Side-chain swaps in a minibinder against an actinomycete TetR-type protein

The target was an HTH tetR-type domain-containing protein from Actinomycetes.

Target sequence: MDRDRMVDVGVMLVSRFGAKALSLTSVAKHAGVARATAYRMFGGKEALIAAIVEREVAQLRERLSTWAAAQPDAEGKVGGQVTESLRYIRENEALQYVLRNEPGEIVSALVSTTHGGPALVTQIVSAALPDVDDDVRARLRPNPEAAAEFIVRVVYSLMLVPDSAMTDEQVAQLVVAAVLAPE

Starting binder sequence: GITEEQEDRIFDLFDEADDAIYNGDENRAELIEEAKEYFEELRKYPDFVEEFNLDEIIEAVEDAL

Backbone model:
């Protein structure tokens, strides 16, 4: 689909040149999409960036859901939300380019709803909660929504400031202790 | 119809305005006005304006301001 091609090309161009240099017509040109079609489809650069973020969040959600399904217990499932999220972040070329060269773009996405949608934290929490197994959900404290938000906020902190006295495993253990009630 | 250069110019002006809007640049109003002025010249080619929904695109750019 033309929309999927635009998003694919957008991710590639961000990984090479960043989000600031991105334009609808440059992405359209590389995607083989007419310029008018790109504008009808997105309306502007802000909407294209939002679509890229949505696709990246969906990819992370799928990766976390698949990994969690393979874990034998709730502690592993919850701890993996931390470790696998941080792994995804470190391995994502577009995200790493933006973090390194254009950190203001990340801050804007975290603190602003510039395209009228929910804040990024809320978007991620809402996407993740339906995938949580009922037995794990029942143990999440203080409640599933708050636990998920806490995890997202811990991950964001380490995404923005990766230099830490803690290993990923130590962070995961602290998170599990905080949000997962004993059986 | 219109030439390739005219088509390139209106979309370059849209991109430039769009980028200024995204970044909150102080000259965004000037860039939107420049795009609108050139768009008015293109209205004498109504098939082109209608085919590409240029009225809708310029409105979206203005609303972002």
């Amino acid at each position: 689909m033309d929309r999927d091609r635009m998003v694919d090309v957008g991710v590639m161009l961000v990984s090479r040149f960043g989000a600031k240099a991105l334009s609808l017509t440059s992405v359209a040109k590389h995607a083989g999409v007419a310029r008018a079609t790109a504008y009808r489809m997105f309306g502007g650069k802000e909407a294209l960036i939002a679509a890229i973020v949505e696709r990246e969040v969906a990819q992370l959600r799928e990766r976390l859901s698949t990994w969690a399904a393979a874990q034998p217990d709730a502690e592993g499932k919850v701890g993996g939300q931390v470790t696998e999220s941080l792994r995804y972040i470190r391995e994502n070329e577009a995200l790493q380019y933006v973090l390194r060269n254009e950190p203001g773009e990340i801050v804007s996405a975290l603190v602003s709803t510039t395209h009228g949608g929910p804040a990024l934290v809320t978007q991620i929490v809402s996407a993740a909660l339906p995938d949580v197994d009922d037995d794990v959900r029942a143990r999440l404290r203080p409640n599933p929504e708050a636990a998920a938000e806490f995890i997202v906020r811990v991950v964001y902190s380490l995404m923005l400031v990766p230099d830490s006295a803690m290993t990923d495993e130590q962070v995961a253990q602290l998170v599990v202790a905080a949000v997962l009630a004993p059986e | 119809g219109i030439t390739e250069e005219q088509e390139d110019r209106i979309f370059d002006l849209f991109d430039e305005a769009d980028d200024a809007i995204y970044n909150g640049d102080e000259n965004r109003a000037e860039l939107i006005e420049e795009a609108k002025e050139y768009f008015e010249e293109l209205r004498k080619y109504p098939d082109f304006v209608e085919e590409f929904n240029l009225d809708e695109i310029i409105e979206a750019v203005e609303d972002a301001l």

All structures and binding effects reported here were predicted by computation, and none was measured.

The first candidate combined D18S, N53M and V61Y, and the predicted outcome was a large gain in binding. On the binder, Ser18 kept the contact with target Gly44 but gave up those Asp18 had made with Lys45. Met53 lay against target Arg40 as Asn53 had, and Tyr61 reached Gly43, hydrogen-bonding to its backbone where valine had made no steady contact. Target Arg35 also exchanged its salt bridge to binder Glu7 for bridges to Asp12 and Asp15. No swap could be credited individually, and all three were carried forward.

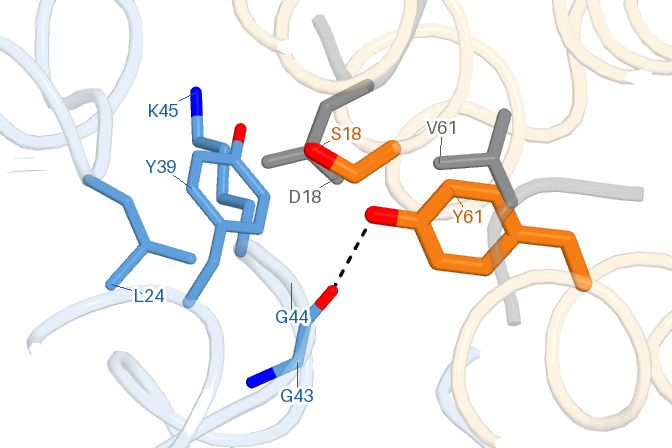
D18S and V61Y near target Tyr39, Gly43, Gly44 and Lys45, with old side chains gray, new ones orange and target residues blue. These views use one predicted model apiece and draw its polar contacts as dashes; some don't hold up in repeat predictions, and the text doesn't count them.

The D8Q candidate was predicted to associate far less readily than the best design so far. Binder Asp8 had formed a salt bridge with target Arg35, which the neutral glutamine only grazed, suggesting that the charge mattered.

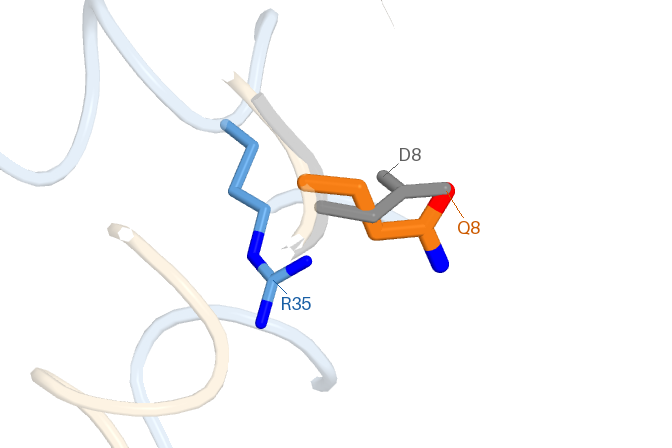
D8Q beside target Arg35.

The binder was next altered by F11Y, Y22W and L54M, and its predicted grip loosened. Tyr11 reproduced the phenylalanine's contacts, and position 54 stayed off the interface. Trp22 kept a hydrogen bond to target Glu105 but no longer packed against it or His115, a possible but unisolated cause.

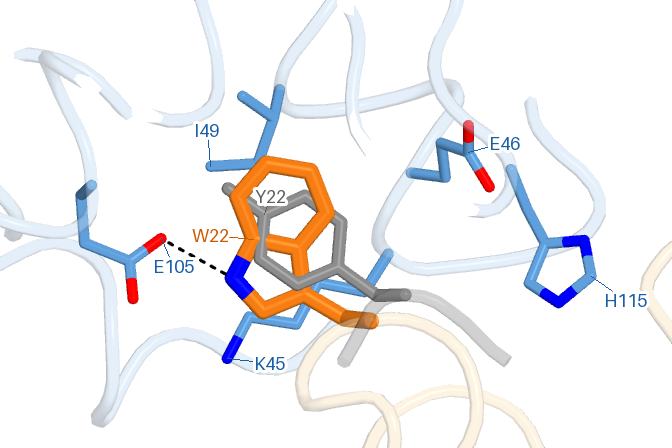
Y22W among target Lys45, Glu46, Ile49, Glu105 and His115.

Together, D8G, Y22F and F52L rendered the binder much less potent in the prediction. Gly8 lost the salt bridge to target Arg35, and Phe22, lacking a hydroxyl, lost the hydrogen bond to Glu105. Leu52 still rested on target Ala36. Judging from D8Q, the missing charge could have explained much of the loss.

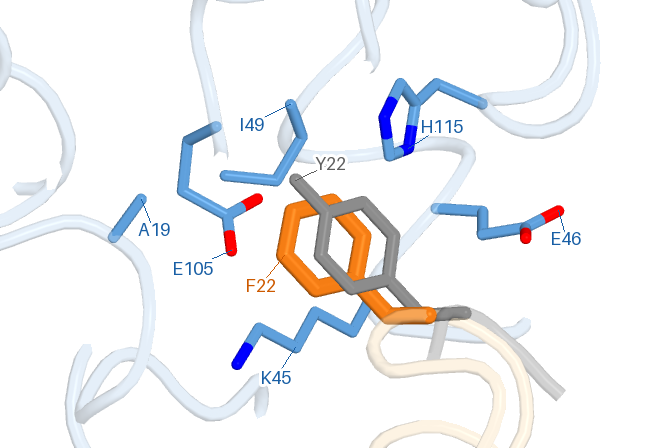
Y22F with target Lys45, Glu46, Ile49, Glu105 and His115.

The combination of F11N, D12Q and I21R was computed to reduce affinity sharply, and no reliable complex emerged. It removed the binder ring that had covered target Arg35, Ala36 and Tyr39, neutralized a partner of Arg35, and introduced a long, charged side chain near Glu46. These effects could not be separated.

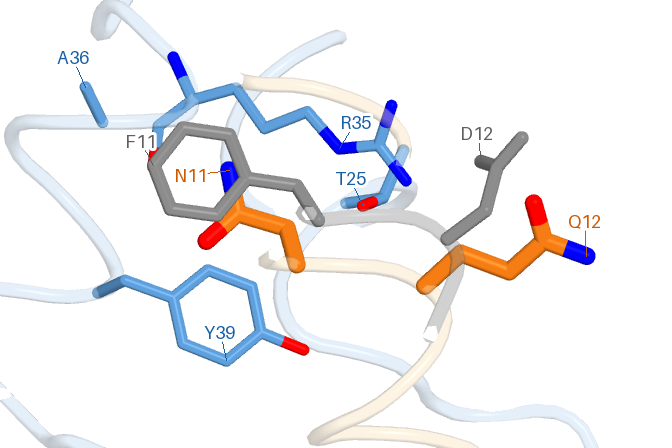
F11N and D12Q overlaid on the earlier pose, near target Thr25, Arg35, Ala36 and Tyr39.

Evaluated alone, F52N badly hurt predicted binding. Binder Phe52 had packed against target Ala36, whereas asparagine hydrogen-bonded to Arg40, and Tyr61 also lost its packing on target Gly43. In this pose, the new polar bond apparently did not replace the nonpolar contact.

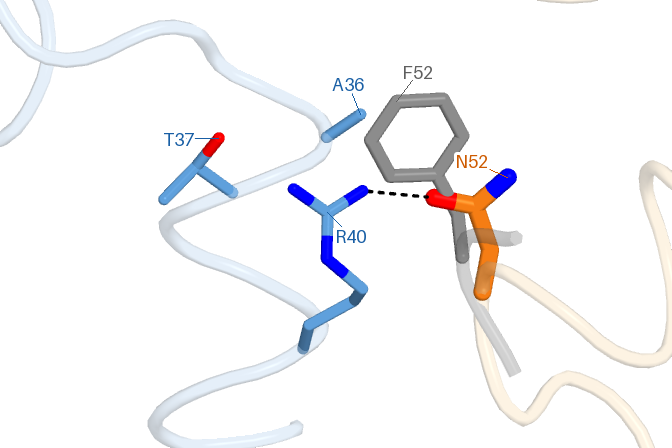
F52N near target Ala36, Thr37 and Arg40.

The outcome of F52Y was no real change in predicted binding. Tyrosine preserved the ring's contact with target Ala36 and also leaned on Arg40. The hydroxyl seemed tolerated but brought no clear benefit, so the binder retained Phe52.

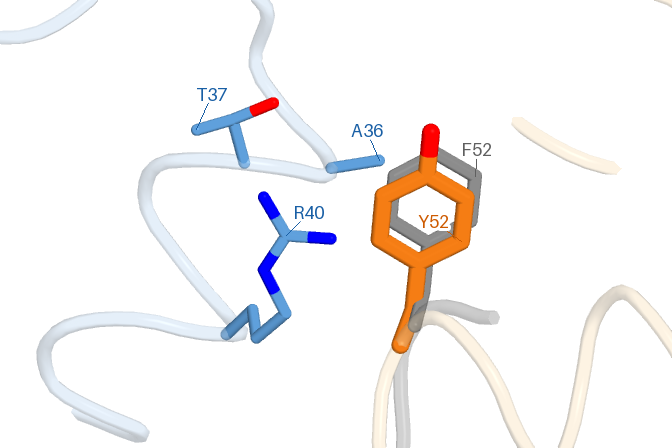
F52Y near target Ala36, Thr37 and Arg40.

With Y22H, the binder was expected to associate less readily than the best design so far. Histidine hydrogen-bonded to target Glu46 as well as Glu105, but lost the tyrosine's packing against Glu105 and His115. The smaller ring probably filled the site less well.

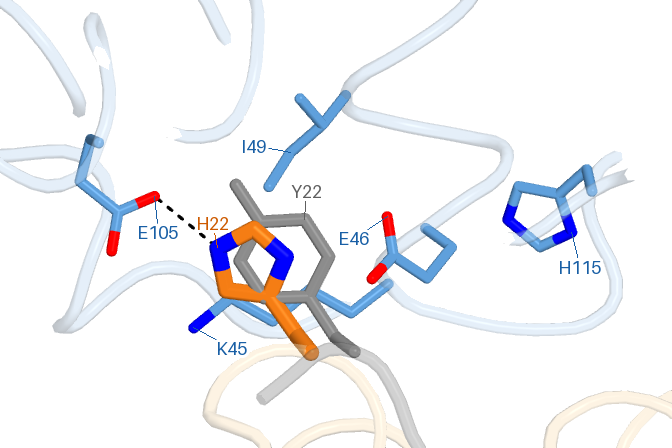
Y22H among target Lys45, Glu46, Ile49, Glu105 and His115.

The D8L swap greatly loosened the binder's modelled grip. Leucine, similar in shape to aspartate but uncharged, hardly met target Arg35, and binder Met53 lost contact with Arg40. As with glutamine, the missing salt bridge was the likely cause.

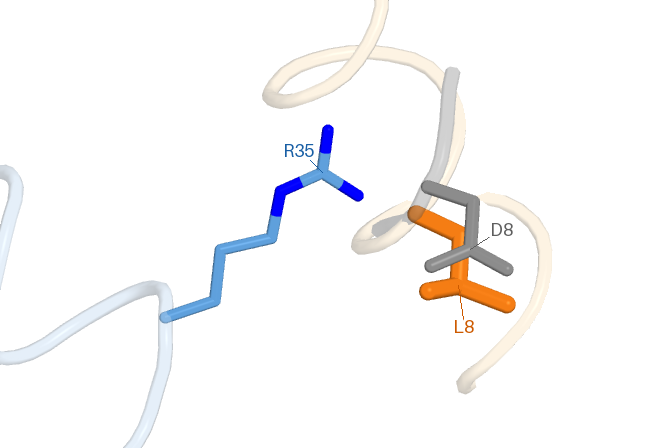
D8L beside target Arg35.

On its own, F11Y rendered the binder more potent in the prediction and was carried forward. Tyr11 packed on target Arg35, Ala36 and Tyr39 and kept the backbone hydrogen bond to Arg35, just as Phe11 had, so the contacts did not explain the gain. The result suggested that Y22W, L54M or both had caused the earlier loss in the candidate containing F11Y.

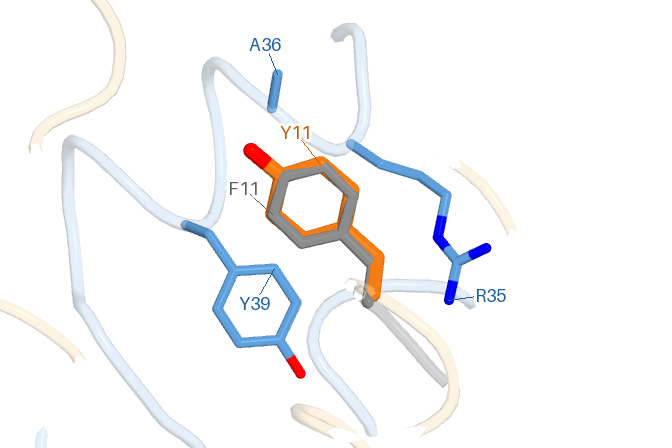
F11Y against target Arg35, Ala36 and Tyr39.

Combining F14E, Y22H and F52Q was a strongly affinity-reducing change in the model, leaving no dependable pose. Binder Phe14 had packed on target Tyr39, Tyr22 around Lys45 and Ile49, and Phe52 on Ala36 and Arg40. Making all these positions more polar plausibly removed too much packing surface.

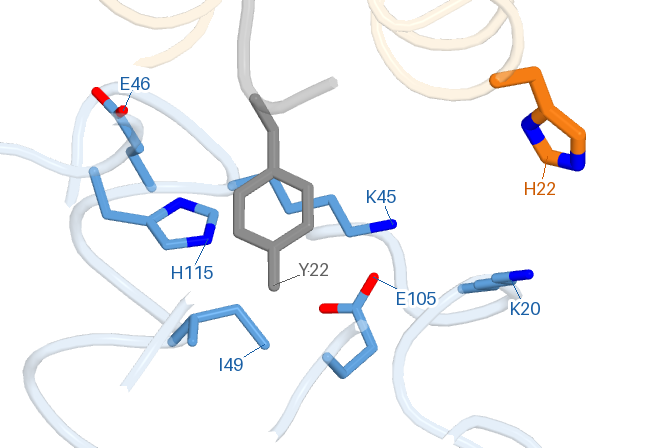
Y22H overlaid on the earlier pose, near target Lys45, Glu46, Ile49, Glu105 and His115.

Binding was evaluated for D8E, D15V and I57S, which together were predicted to hurt it severely, with no convincing complex. Binder Asp15 had hydrogen-bonded to target Thr25 and Tyr39 and paired with Arg35, roles a valine side chain cannot fill. Ser57 also shortened a side chain that had packed on target Tyr39. Whether Glu8 could stand in for Asp8 remained unresolved.

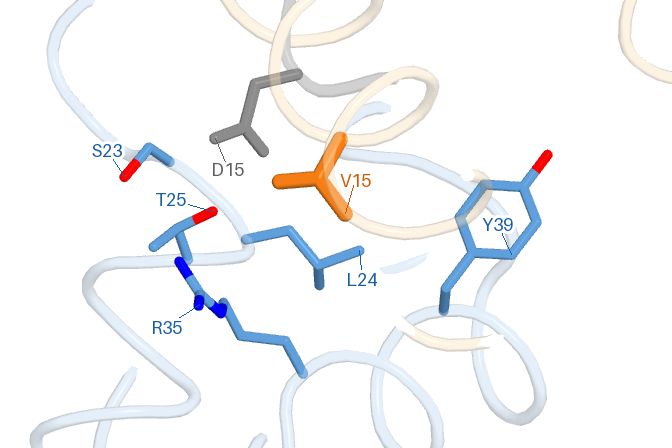
D15V near target Ser23, Thr25, Arg35 and Tyr39.

The predicted outcome of Y22A was a loss of binding. Alanine still touched target Lys45 and Glu46 but could not reach Ile49, Glu105 or His115. The loss was milder than for the swaps of binder Asp8, suggesting that Tyr22 strengthened the interface without being indispensable.

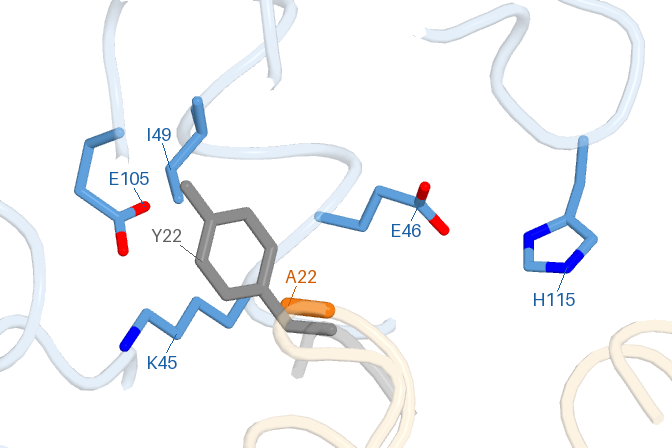
Y22A with target Lys45, Glu46, Ile49, Glu105 and His115.

The S18T candidate was computed to associate far less readily than the best design so far, and could not be placed with confidence. Binder Ser18 had sat against target Gly44. Threonine adds a methyl branch next to the backbone, which may have crowded this close approach in a way that neither serine nor the original aspartate did.

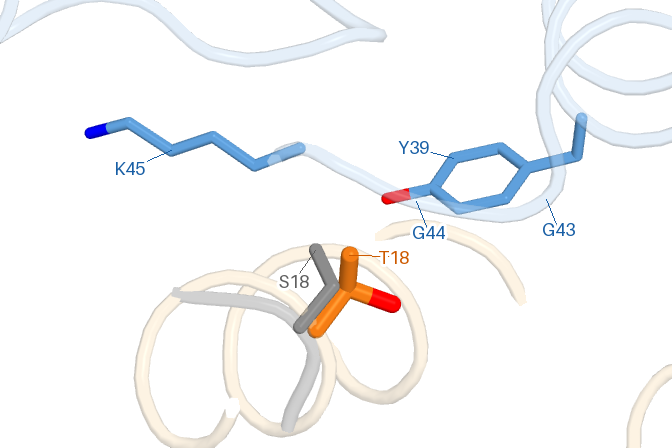
S18T overlaid on the earlier pose, near target Tyr39, Gly43, Gly44 and Lys45.

When the binder was altered by D15V, E51Y and M53D, its predicted grip weakened greatly and no trustworthy pose remained. Valine again removed the polar side chain facing target Thr25, Arg35 and Tyr39, while the other swaps changed binder residues that had touched Arg40. D15V was thus a recurring suspect, although it was never tested alone.

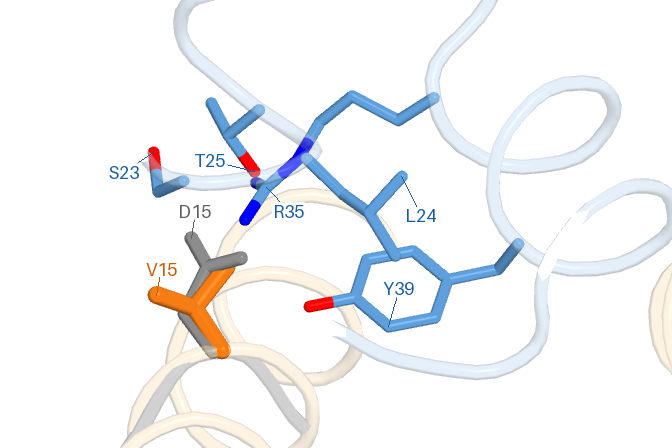
D15V overlaid on the earlier pose, near target Ser23, Thr25, Arg35 and Tyr39.

D12S, E51Y and F52E rendered the binder neither more nor less potent in the prediction, and were not kept. None of the new residues touched the target steadily. Binder Glu7 paired with target Arg35 in place of Asp12 and Asp15, Asp15 engaged Ser23, and Ser18 left Gly44. This rearrangement may have offset the losses, showing that Asp12 and Phe52 were not required in every modelled pose.

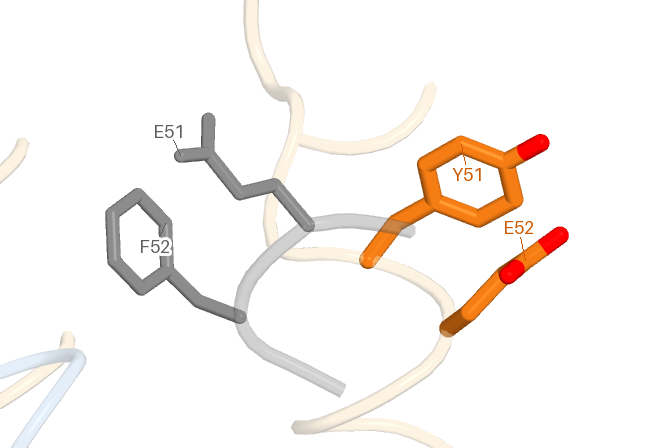
F52E and E51Y with the old binder overlaid on the new pose, where no target residue lies close enough to be drawn.

Retested with Tyr11 in place, Y22H was predicted to be an affinity-reducing change. Histidine again hydrogen-bonded to target Glu46 and Glu105, but missed His115 and this time lost its packing on Glu46. Added hydrogen bonding once more appeared not to make up for the tyrosine's fit.

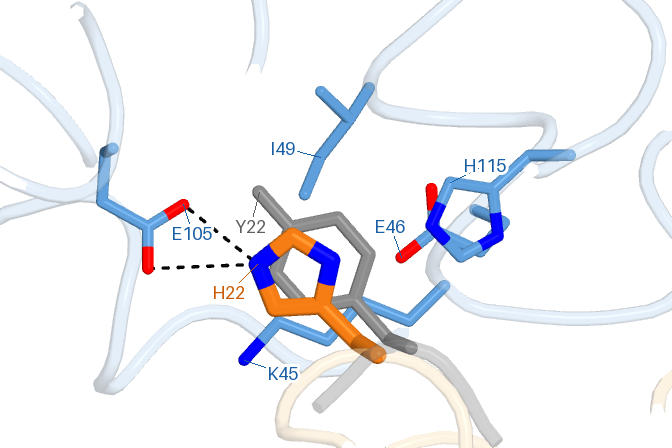
Y22H in the Tyr11 binder, near target Lys45, Glu46, Ile49, Glu105 and His115.

Evaluation of I21H indicated that it greatly hurt predicted binding. Binder Ile21 had only brushed target Glu46, whereas histidine hydrogen-bonded to it. However, target Arg35 lost its bonds to binder Tyr11, Asp12 and Asp15 while gaining Glu7. A similar exchange had accompanied no net change in the D12S, E51Y and F52E candidate, so the contacts did not fully explain this loss.

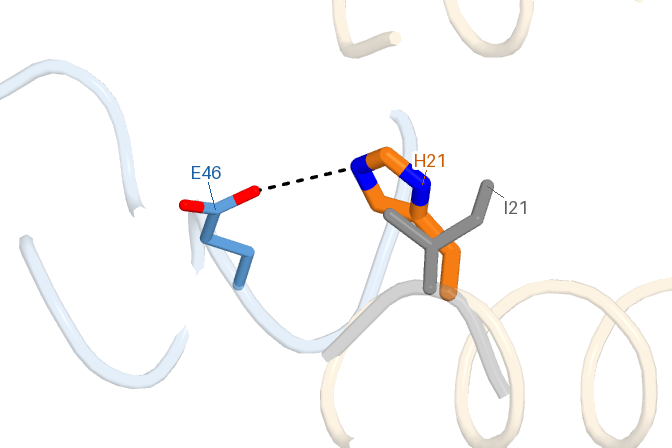
I21H beside target Glu46.

The best design overall carried F11Y, D18S, N53M and V61Y. It had a confidently modelled interface and was predicted to bind far better than the starting binder.

Final binder sequence: GITEEQEDRIYDLFDEASDAIYNGDENRAELIEEAKEYFEELRKYPDFVEEFMLDEIIEAYEDAL

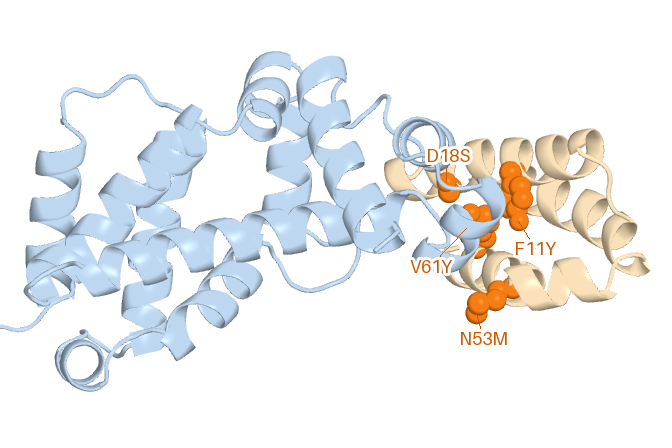
The final complex, with the target pale blue, the binder pale orange and side chains that differ from the start as orange spheres.

The predictions favored a binder whose first helix presented acidic side chains to the target's basic ones: Asp8, Asp12 and Asp15 to Arg35, and Asp19 to Lys45. Asp8 had the clearest support, Asp15 also bonded to target Thr25 and Tyr39, and Asp12 appeared more replaceable. Beside these charges, they favored tyrosine at binder position 11 over target Arg35, Ala36 and Tyr39, a small serine at 18 against Gly44, and tyrosine at 22 spanning Lys45, Glu46, Ile49, Glu105 and His115. Either phenylalanine or tyrosine suited position 52 against target Ala36. Binder Phe14 and Ile57 on target Tyr39, Met53 on Arg40 and Tyr61 on Gly43 completed the interface, although their individual contributions were not isolated.

The predictions disfavored uncharged residues at binder position 8, threonine at 18, histidine at 21, histidine or alanine at 22 and asparagine at 52, as well as the combinations containing valine at 15. In the single swaps, a new hydrogen bond brought no predicted benefit when existing packing or salt bridges were lost with it.